# Mutating a minibinder against a TCTP domain-containing protein

The target was a TCTP domain-containing protein from Euthyneura, or possibly one domain of it. Its binding site combined an exposed strand edge, a neighbouring helix and a proline-containing loop.

Target sequence: MKIYRCCETGDEMFTDTYPLELVGGLFRIKGRYVCRSEKFDDSKIGANASAEEQQDEGADESSYSGIDVVLDNRLQKTGFSSKKDFMSYFKDLLKKIEAYKKEKNPDFDVTAWRTEIQNTFKTVLASFDQYEFYTGESCNPDGTIAMVKWETPAGETDDIPYVYFFADSVREEKV

Starting minibinder, 63 residues: MEKIYEKKFKDYTVIVYRYESPNRVYLIFKVGNVLYFSKIPPKNKKELEEVIDNVYKLFKRSQ

The two are predicted to dock like this:
């Protein structure tokens, strides 16, 4: 299993257990909207988990829903008040990624990379109002983000929550 | 993160945190379970209040 961590913060963003593909400088995950339940086991706290613990109300049962990648990696809902804030965020993120890549490879071709990622950013910005944003578990504004866009693939009827990450903003860790 | 301000609305409170990174300071606005990052800091309290009001409106629309 491979974990993809934010290069800046080390937050776990996603794993290779999802349908993953690389599209023009972005990792794209085909997400699923799921409903999950969290069952609290009274026996864990030493309470009298009697038979009437059919407690019924499933009082110890809660349910929550969301995109699988977001839930599994404890990504936190975030947003930007404007496109200007998002553009400023992206400029800072690019500097951090560039620094990381140069540290790993001093011969890194910054010009080619910057051109590609800026073109990728233009396509994201063109659909800015269609994205939902999530930050890593640490809620660190210097870290990378997940960018969610609900799309209906050509010839299909289901709306899919595709989850995008700037590919160069994450590092692969074998577990 | 350090809480530096808050503004109560009828149904929610917008809490303002200061986040310090090596080269700059960010403001983070929390309302409900959502965080809004501000990379362009307000110049004064009047601008801060305007950003807070805008964050509240954006949050309400997303509900």
């Amino acid at each position: 299993m491979k974990i993809y961590r934010c290069c800046e913060t080390g937050d776990e963003m996603f794993t290779d257990t999802y349908p993953l593909e690389l599209v023009g400088g972005l990792f794209r995950i085909k997400g699923r909207y799921v409903c999950r339940s969290e069952k609290f086991d009274d026996s864990k706290i030493g309470a009298n988990a009697s038979a009437e613990e059919q407690q019924d109300e499933g009082a110890d049962e809660s349910s929550y829903s969301g995109i699988d990648v977001v839930l599994d990696n404890r990504l936190q809902k975030t947003g930007f008040s404007s496109k200007k804030d998002f553009m400023s965020y992206f400029k800072d993120l690019l500097k951090k990624i560039e620094a990381y890549k140069k540290e790993k490879n001093p011969d890194f071709d910054v010009t080619a990379w910057r051109t590609e990622i800026q073109n990728t950013f233009k396509t994201v910005l063109a659909s800015f109002d269609q994205y939902e944003f999530y930050t890593g578990e640490s809620c660190n504004p210097d870290g990378t983000i997940a960018m969610v866009k609900w799309e209906t693939p050509a010839g299909e009827t289901d709306d899919i929550p595709y989850v995008y990450f700037f590919a160069d903003s994450v590092r692969e860790e074998k577990v | 993160m350090e809480k530096i301000y808050e503004k109560k609305f009828k149904d929610y409170t917008v809490i303002v945190y200061r986040y310090e990174s090596p080269n700059r300071v960010y403001l983070i606005f929390k309302v409900g379970n959502v965080l809004y990052f501000s990379k362009i800091p307000p110049k004064n309290k009047k601008e801060l209040e305007e950003v807070i009001d805008n964050v509240y409106k954006l949050f309400k629309r997303s509900q």

In the starting model, the binder's fourth strand paired with the target's, through backbone hydrogen bonds from binder Leu35 and Phe37 to the target stretch from Lys77 to Gly79. Binder Tyr19, Tyr26, Ile28 and Phe37 gathered around target Pro141, while binder Arg24 and Lys39 formed salt bridges with Asp92 on the target helix.

All structures and changes in binding described here were computed, and none was measured. Each candidate was made by mutating the baseline, the best binder up to that point, and was compared with it.

## Y36K

With Y36K, predicted binding was reduced. Binder Tyr36, in the pairing strand, had rested against target Gly79, and the lysine variant could not be placed reliably on the target. Glycine leaves the backbone exposed, and a flat ring probably covered it better than a flexible, charged chain.

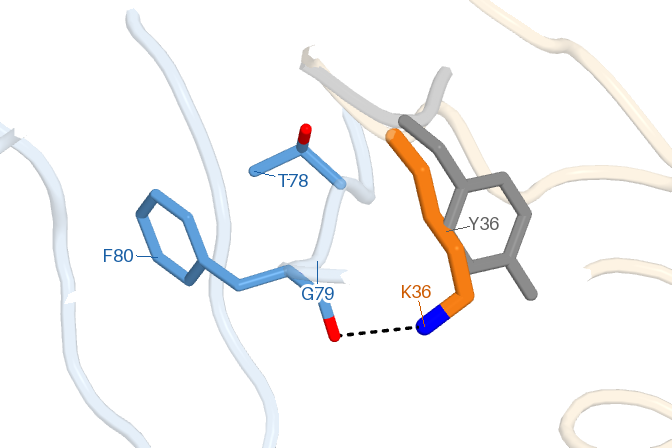
Y36K beside target Thr78, Gly79 and Phe80, with the old side chain in gray, the new one in orange and target residues in blue. In every panel, a dashed line is a polar contact in that particular model; the text counts only contacts that most of the models share.

## N33E

N33E left predicted binding essentially unchanged. In the loop before the binder's pairing strand, asparagine and glutamate alike only grazed target Lys77. The added negative charge made no salt bridge, and the baseline stood.

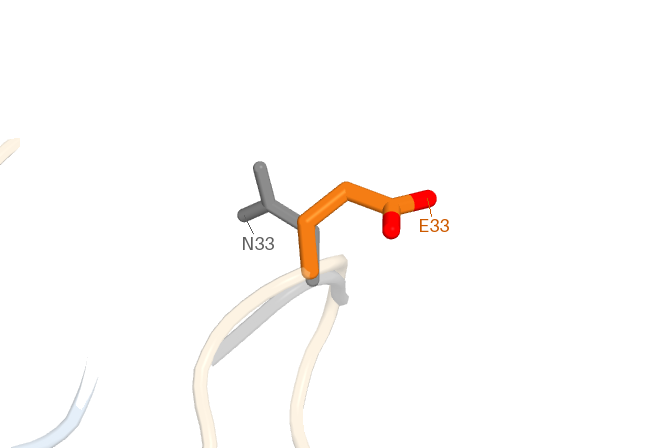
N33E, with no target residue close enough to be drawn.

## V34M

The modelled interface deteriorated with V34M. Binder Val34 had sat against target Lys77 and Thr78 at the start of the pairing; with methionine, the docking became uncertain. Valine branches at its β-carbon and favors strands, so a longer, more mobile side chain may have supported this end less well.

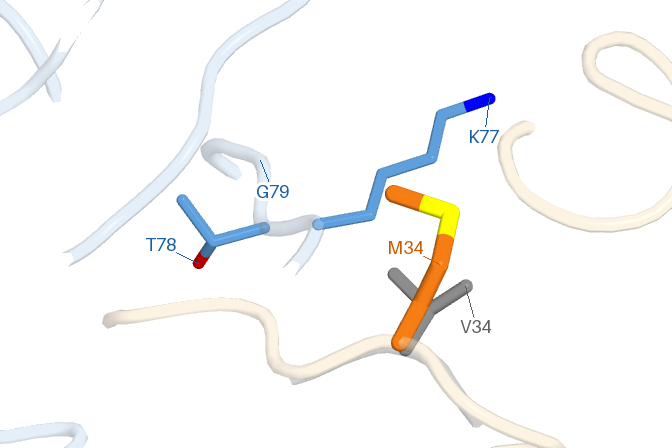
V34M next to target Lys77, Thr78 and Gly79.

## F37I

F37I improved predicted binding. Binder Phe37 had leaned on target Thr135 and Pro141. Isoleucine gave up Thr135, kept Pro141 and met Phe80, while its backbone retained the hydrogen bond to target Gly79 and added one to Ser81. Binder Ile40 also gained a backbone hydrogen bond to target Asp85. A compact, β-branched side chain apparently let the strands settle together, and this candidate became the baseline.

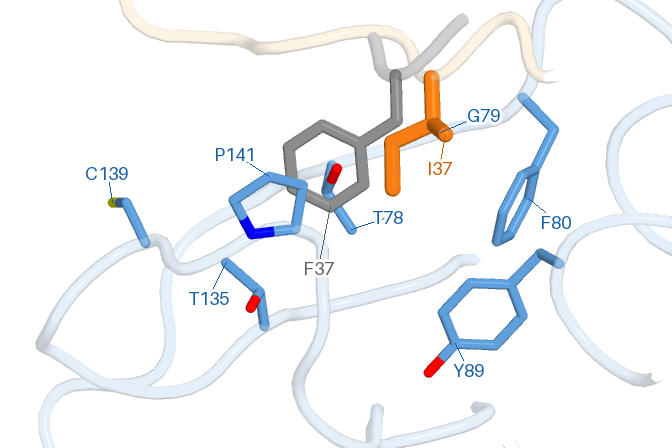
F37I among target residues including Gly79, Phe80, Thr135 and Pro141.

## N23L

Predicted binding stayed about level with N23L. Binder Asn23, in a loop, had no lasting contact with the target, whereas leucine reached target Asp92. A hydrocarbon offers little to a carboxylate, which may be why the extra contact brought no gain. The mutation was not kept.

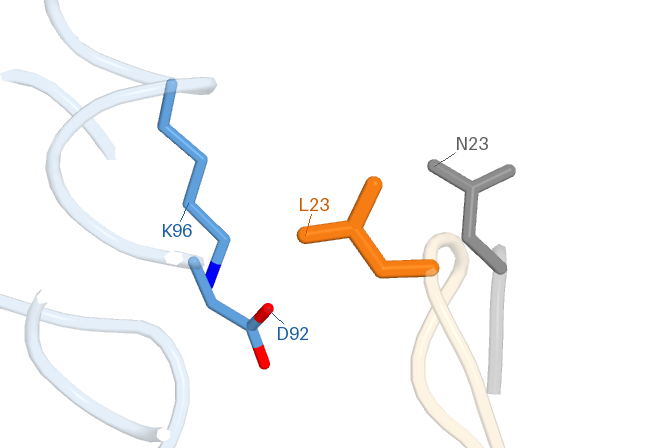
N23L near target Asp92 and Lys96.

## S38H/L58T

Together, S38H and L58T reduced predicted binding. Binder Ser38 had lightly brushed target Ser81 and Asp85, and Leu58, on the binder's helix, had rested on Ser81. The variant had no dependable bound arrangement. Histidine may have crowded the strand's end, or threonine may have weakened the helix and its contact; the effects could not be separated.

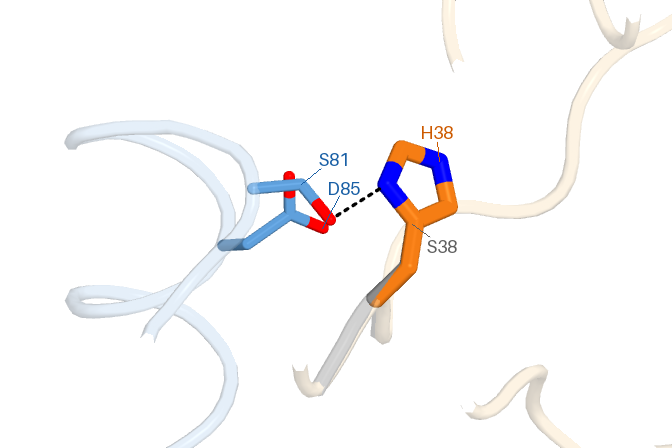
S38H beside target Ser81 and Asp85.

## Y26N

Y26N made no appreciable difference to predicted binding. Tyr26, in the binder's third strand, had lain against target Pro141 and hydrogen-bonded to Asp142; asparagine scarcely reached either. Binder Ile37 lost its backbone bond to target Ser81, but binder Lys39 gained a hydrogen bond to the Pro141 backbone and Ile40 met target Ser88. These shifts may have offset one another, and the baseline kept its tyrosine.

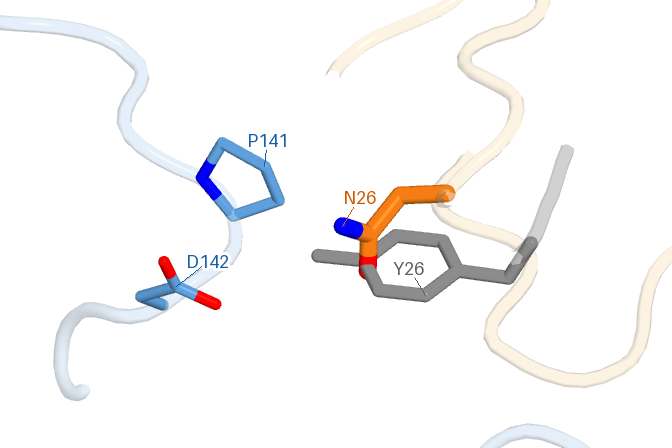
Y26N facing target Pro141 and Asp142.

## Y26R

With Y26R, the modelled interface deteriorated sharply. Arginine might have been expected to pair with target Asp142, but no trustworthy complex emerged to replace the tyrosine's contacts with that residue and Pro141. Since asparagine had been tolerated, losing the ring was an insufficient explanation. Arginine's length, or its charge near binder Arg24 and Lys39, was a likelier cause.

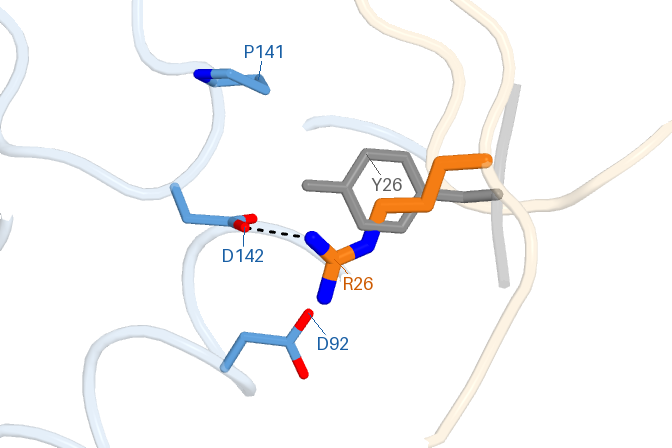
Y26R with target Asp92, Pro141 and Asp142.

## Y26F/V34F

The pair Y26F/V34F greatly reduced predicted binding. Binder position 26 lost the hydroxyl available to target Asp142, position 34 put a bulky ring where valine had met target Lys77 and Thr78, and the binder's placement became unreliable. The earlier single mutations cast more suspicion on position 34, although neither phenylalanine was tested alone.

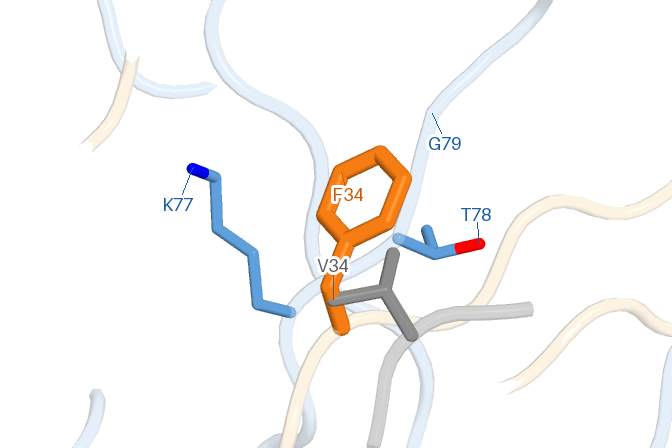
V34F against target Lys77, Thr78 and Gly79.

## S38A/K39F

Predicted binding fell with S38A/K39F. In the baseline, binder Lys39, just past the pairing strand, had formed a salt bridge with target Asp92, lain along Ser88 and Tyr89, and made a backbone hydrogen bond to Asp85. The variant could not be docked convincingly. Phenylalanine may have suited this largely polar helix face poorly, but binder Ser38 had also lost its hydroxyl near target Asp85.

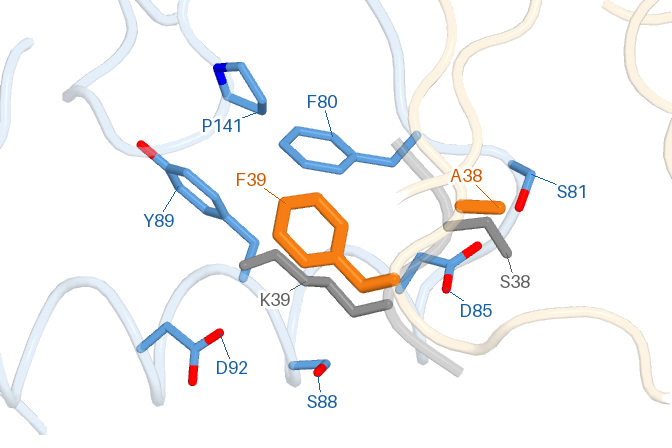
S38A/K39F near target Ser81, Asp85, Ser88, Tyr89 and Asp92.

## I37D

I37D caused the modelled interface to deteriorate. Binder Ile37 had nestled between target Phe80 and Pro141 while its backbone bonded to Gly79 and Ser81; aspartate gave no well-defined complex. Burying a carboxylate among nonpolar rings was probably costly, and aspartate is also a poor strand former.

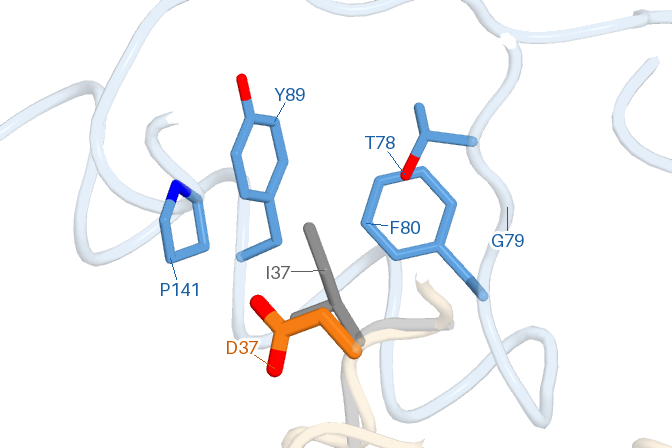
I37D, laid onto the earlier design's pose, among target Gly79, Phe80, Tyr89 and Pro141.

## Y26R/K39A

Combining Y26R with K39A reduced predicted binding. The binder gave up both the tyrosine beside target Pro141 and Asp142 and the lysine that bridged to Asp92, and its position on the target was uncertain. The decline was milder than with Y26R alone, but removing a nearby positive charge did not restore the baseline's predicted binding.

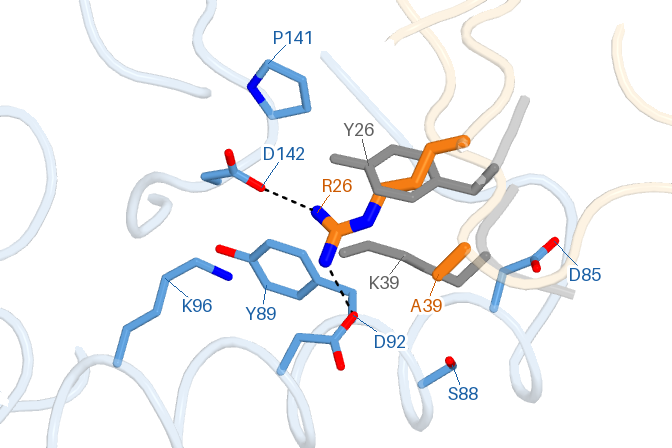
Y26R/K39A with target Ser88, Tyr89, Asp92, Pro141 and Asp142.

## I37L

For I37L, predicted binding was reduced. The binder no longer adopted a reliable position, so the isoleucine's contacts with target Phe80 and Pro141 could not be traced in the variant. Leucine has the same size and similar hydrophobicity but branches farther from the backbone. With phenylalanine also inferior, this suggested that shape and strand preference mattered as well as nonpolar character.

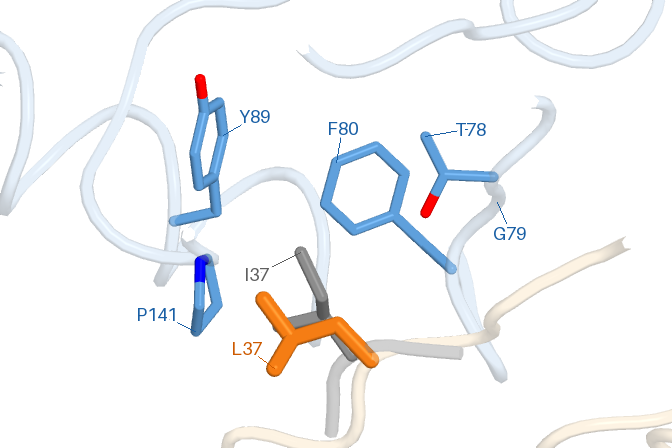
I37L surrounded by target Gly79, Phe80, Tyr89 and Pro141.

## Y19D

The modelled interface worsened with Y19D. Tyr19, in the binder's second strand, had covered target Pro141, which aspartate hardly touched. Binder Tyr26 gained contact with target Asp142, but this did not compensate. The likely costs were the lost ring against proline and a negative charge near the acidic loop.

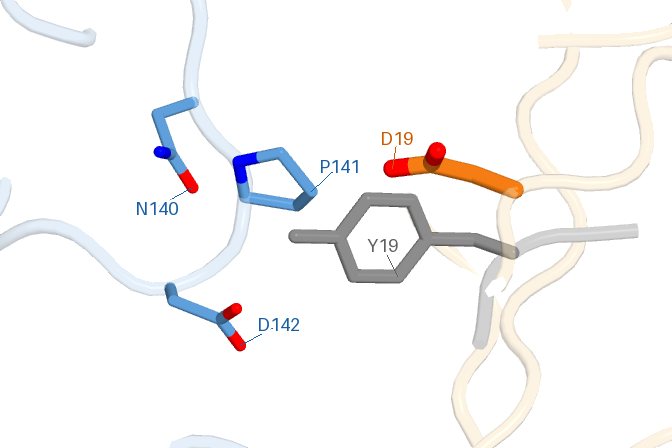
Y19D beside target Asn140, Pro141 and Asp142.

## F29Y/K39T

With F29Y/K39T, the modelled interface improved. Position 29, in the binder's third strand, had no persistent target contact before or after. At position 39, threonine exchanged the lysine's contacts, including the salt bridge to target Asp92, for a hydrogen bond to Ser88. Binder Ser38 now hydrogen-bonded to target Asp85, Ile40 rested against Asp85 and Tyr26 against Asp142, although the backbone bonds from Ile37 to target Ser81 and from Ile40 to Asp85 disappeared.

A short polar residue may have fitted the target helix better, but Tyr29 could have helped through the binder's own fold. Both mutations entered the baseline.

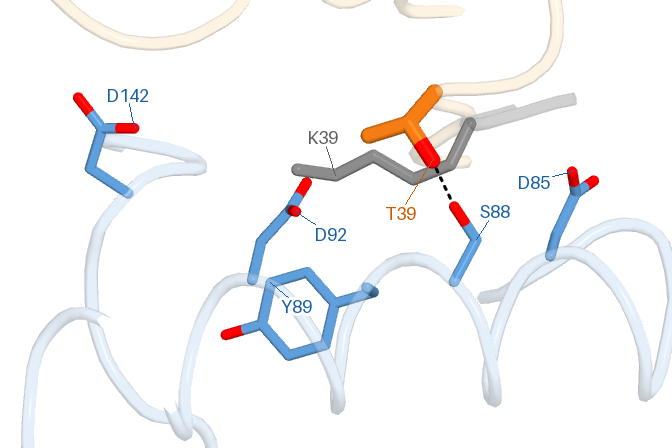
K39T facing target Asp85, Ser88, Tyr89 and Asp92.

## L35R

L35R improved predicted binding by a large margin. Like leucine, binder Arg35 made backbone hydrogen bonds with target Lys77, Thr78 and Gly79 and lay against Cys139, so the contacts did not explain the gain. Arginine's aliphatic stem may have done the leucine's job while its charged tip suited a partly exposed position. It was carried forward.

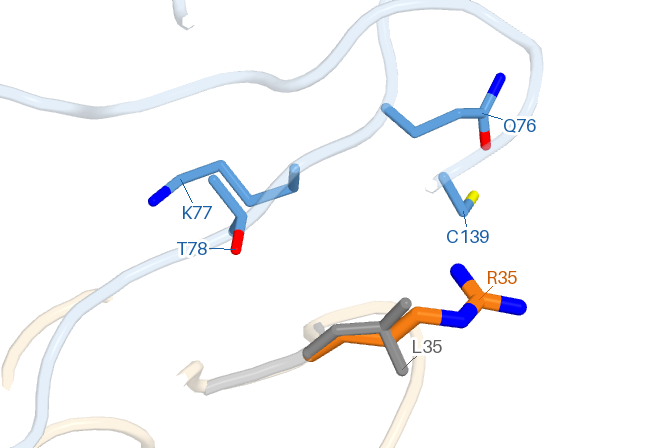
L35R alongside target Gln76, Lys77, Thr78 and Cys139.

## Y19N/V34L

Y19N/V34L brought a steep reduction in predicted binding. It removed the binder's Tyr19 ring from target Pro141 and replaced the valine against target Lys77 and Thr78, leaving no credible docking. Either change could have contributed, since each position had already responded poorly to a single mutation.

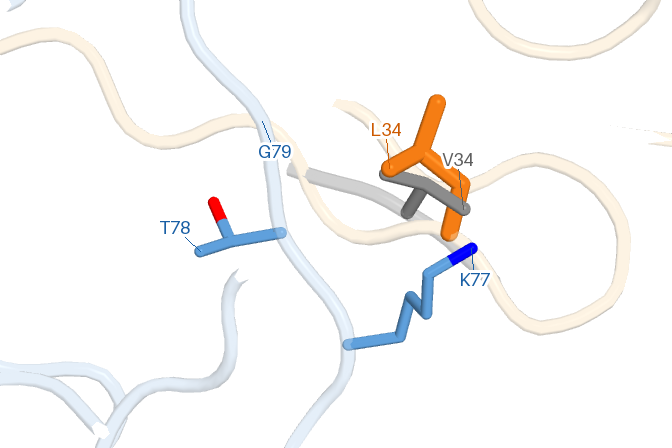
V34L near target Lys77, Thr78 and Gly79.

## R35L/S38A

After R35L/S38A, the modelled interface deteriorated markedly. Binder Leu35 kept its links to target Thr78, Gly79 and Cys139 but lacked the backbone bond to Lys77, and Ala38 could not hydrogen-bond to Asp85. Binder Tyr26, Tyr36 and Ile40 lost contact surface with target Asp142, Phe80 and Asp85, respectively. New hydrogen bonds from binder Tyr19, Arg24 and the Thr39 backbone, to target Asn140, Ser88 and Asp85, did not make up for this. Undoing L35R probably accounted for much of the decline, leaving the alanine's share unknown.

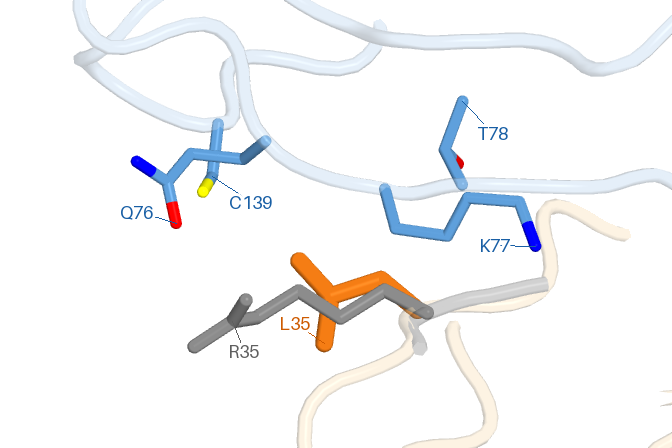
R35L beside target Gln76, Lys77, Thr78 and Cys139.

## The resulting design

The best design carried F29Y/L35R/F37I/K39T. Its interface was modelled with confidence, and its predicted binding was far better than at the start.

Final sequence: MEKIYEKKFKDYTVIVYRYESPNRVYLIYKVGNVRYISTIPPKNKKELEEVIDNVYKLFKRSQ

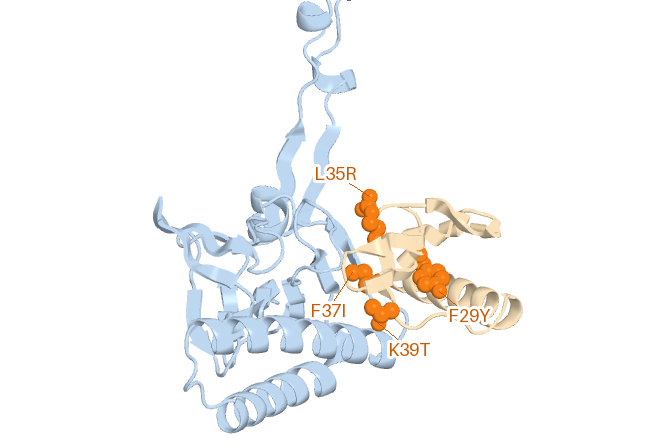
The whole final complex, with the target in pale blue, the binder in pale orange and the side chains that differ from the start as orange spheres.

## What this target wants from a binder

The predictions favored a binder strand paired with target Lys77 to Gly79. Along it, they preferred small, β-branched valine at binder position 34, arginine at 35 beside target Cys139, an aromatic ring at 36 over Gly79 and Phe80, and isoleucine at 37 between Phe80 and Pro141.

Around target Pro141, the models favored keeping binder Tyr19, with Ile28 and Tyr26 alongside, though position 26 also accepted asparagine. Against the target helix, the best design used short hydroxyl side chains, Ser38 to Asp85 and Thr39 to Ser88, neither tested in isolation. Binder Ile40 lay against that helix, and Arg24 supplied a salt bridge to Asp92.

The predictions argued against larger residues at binder position 34, lysine at 36, aspartate at 19 or 37, arginine at 26, and even the conservative leucine at 37. The mutations tried at loop positions 23 and 33 offered no predicted gain.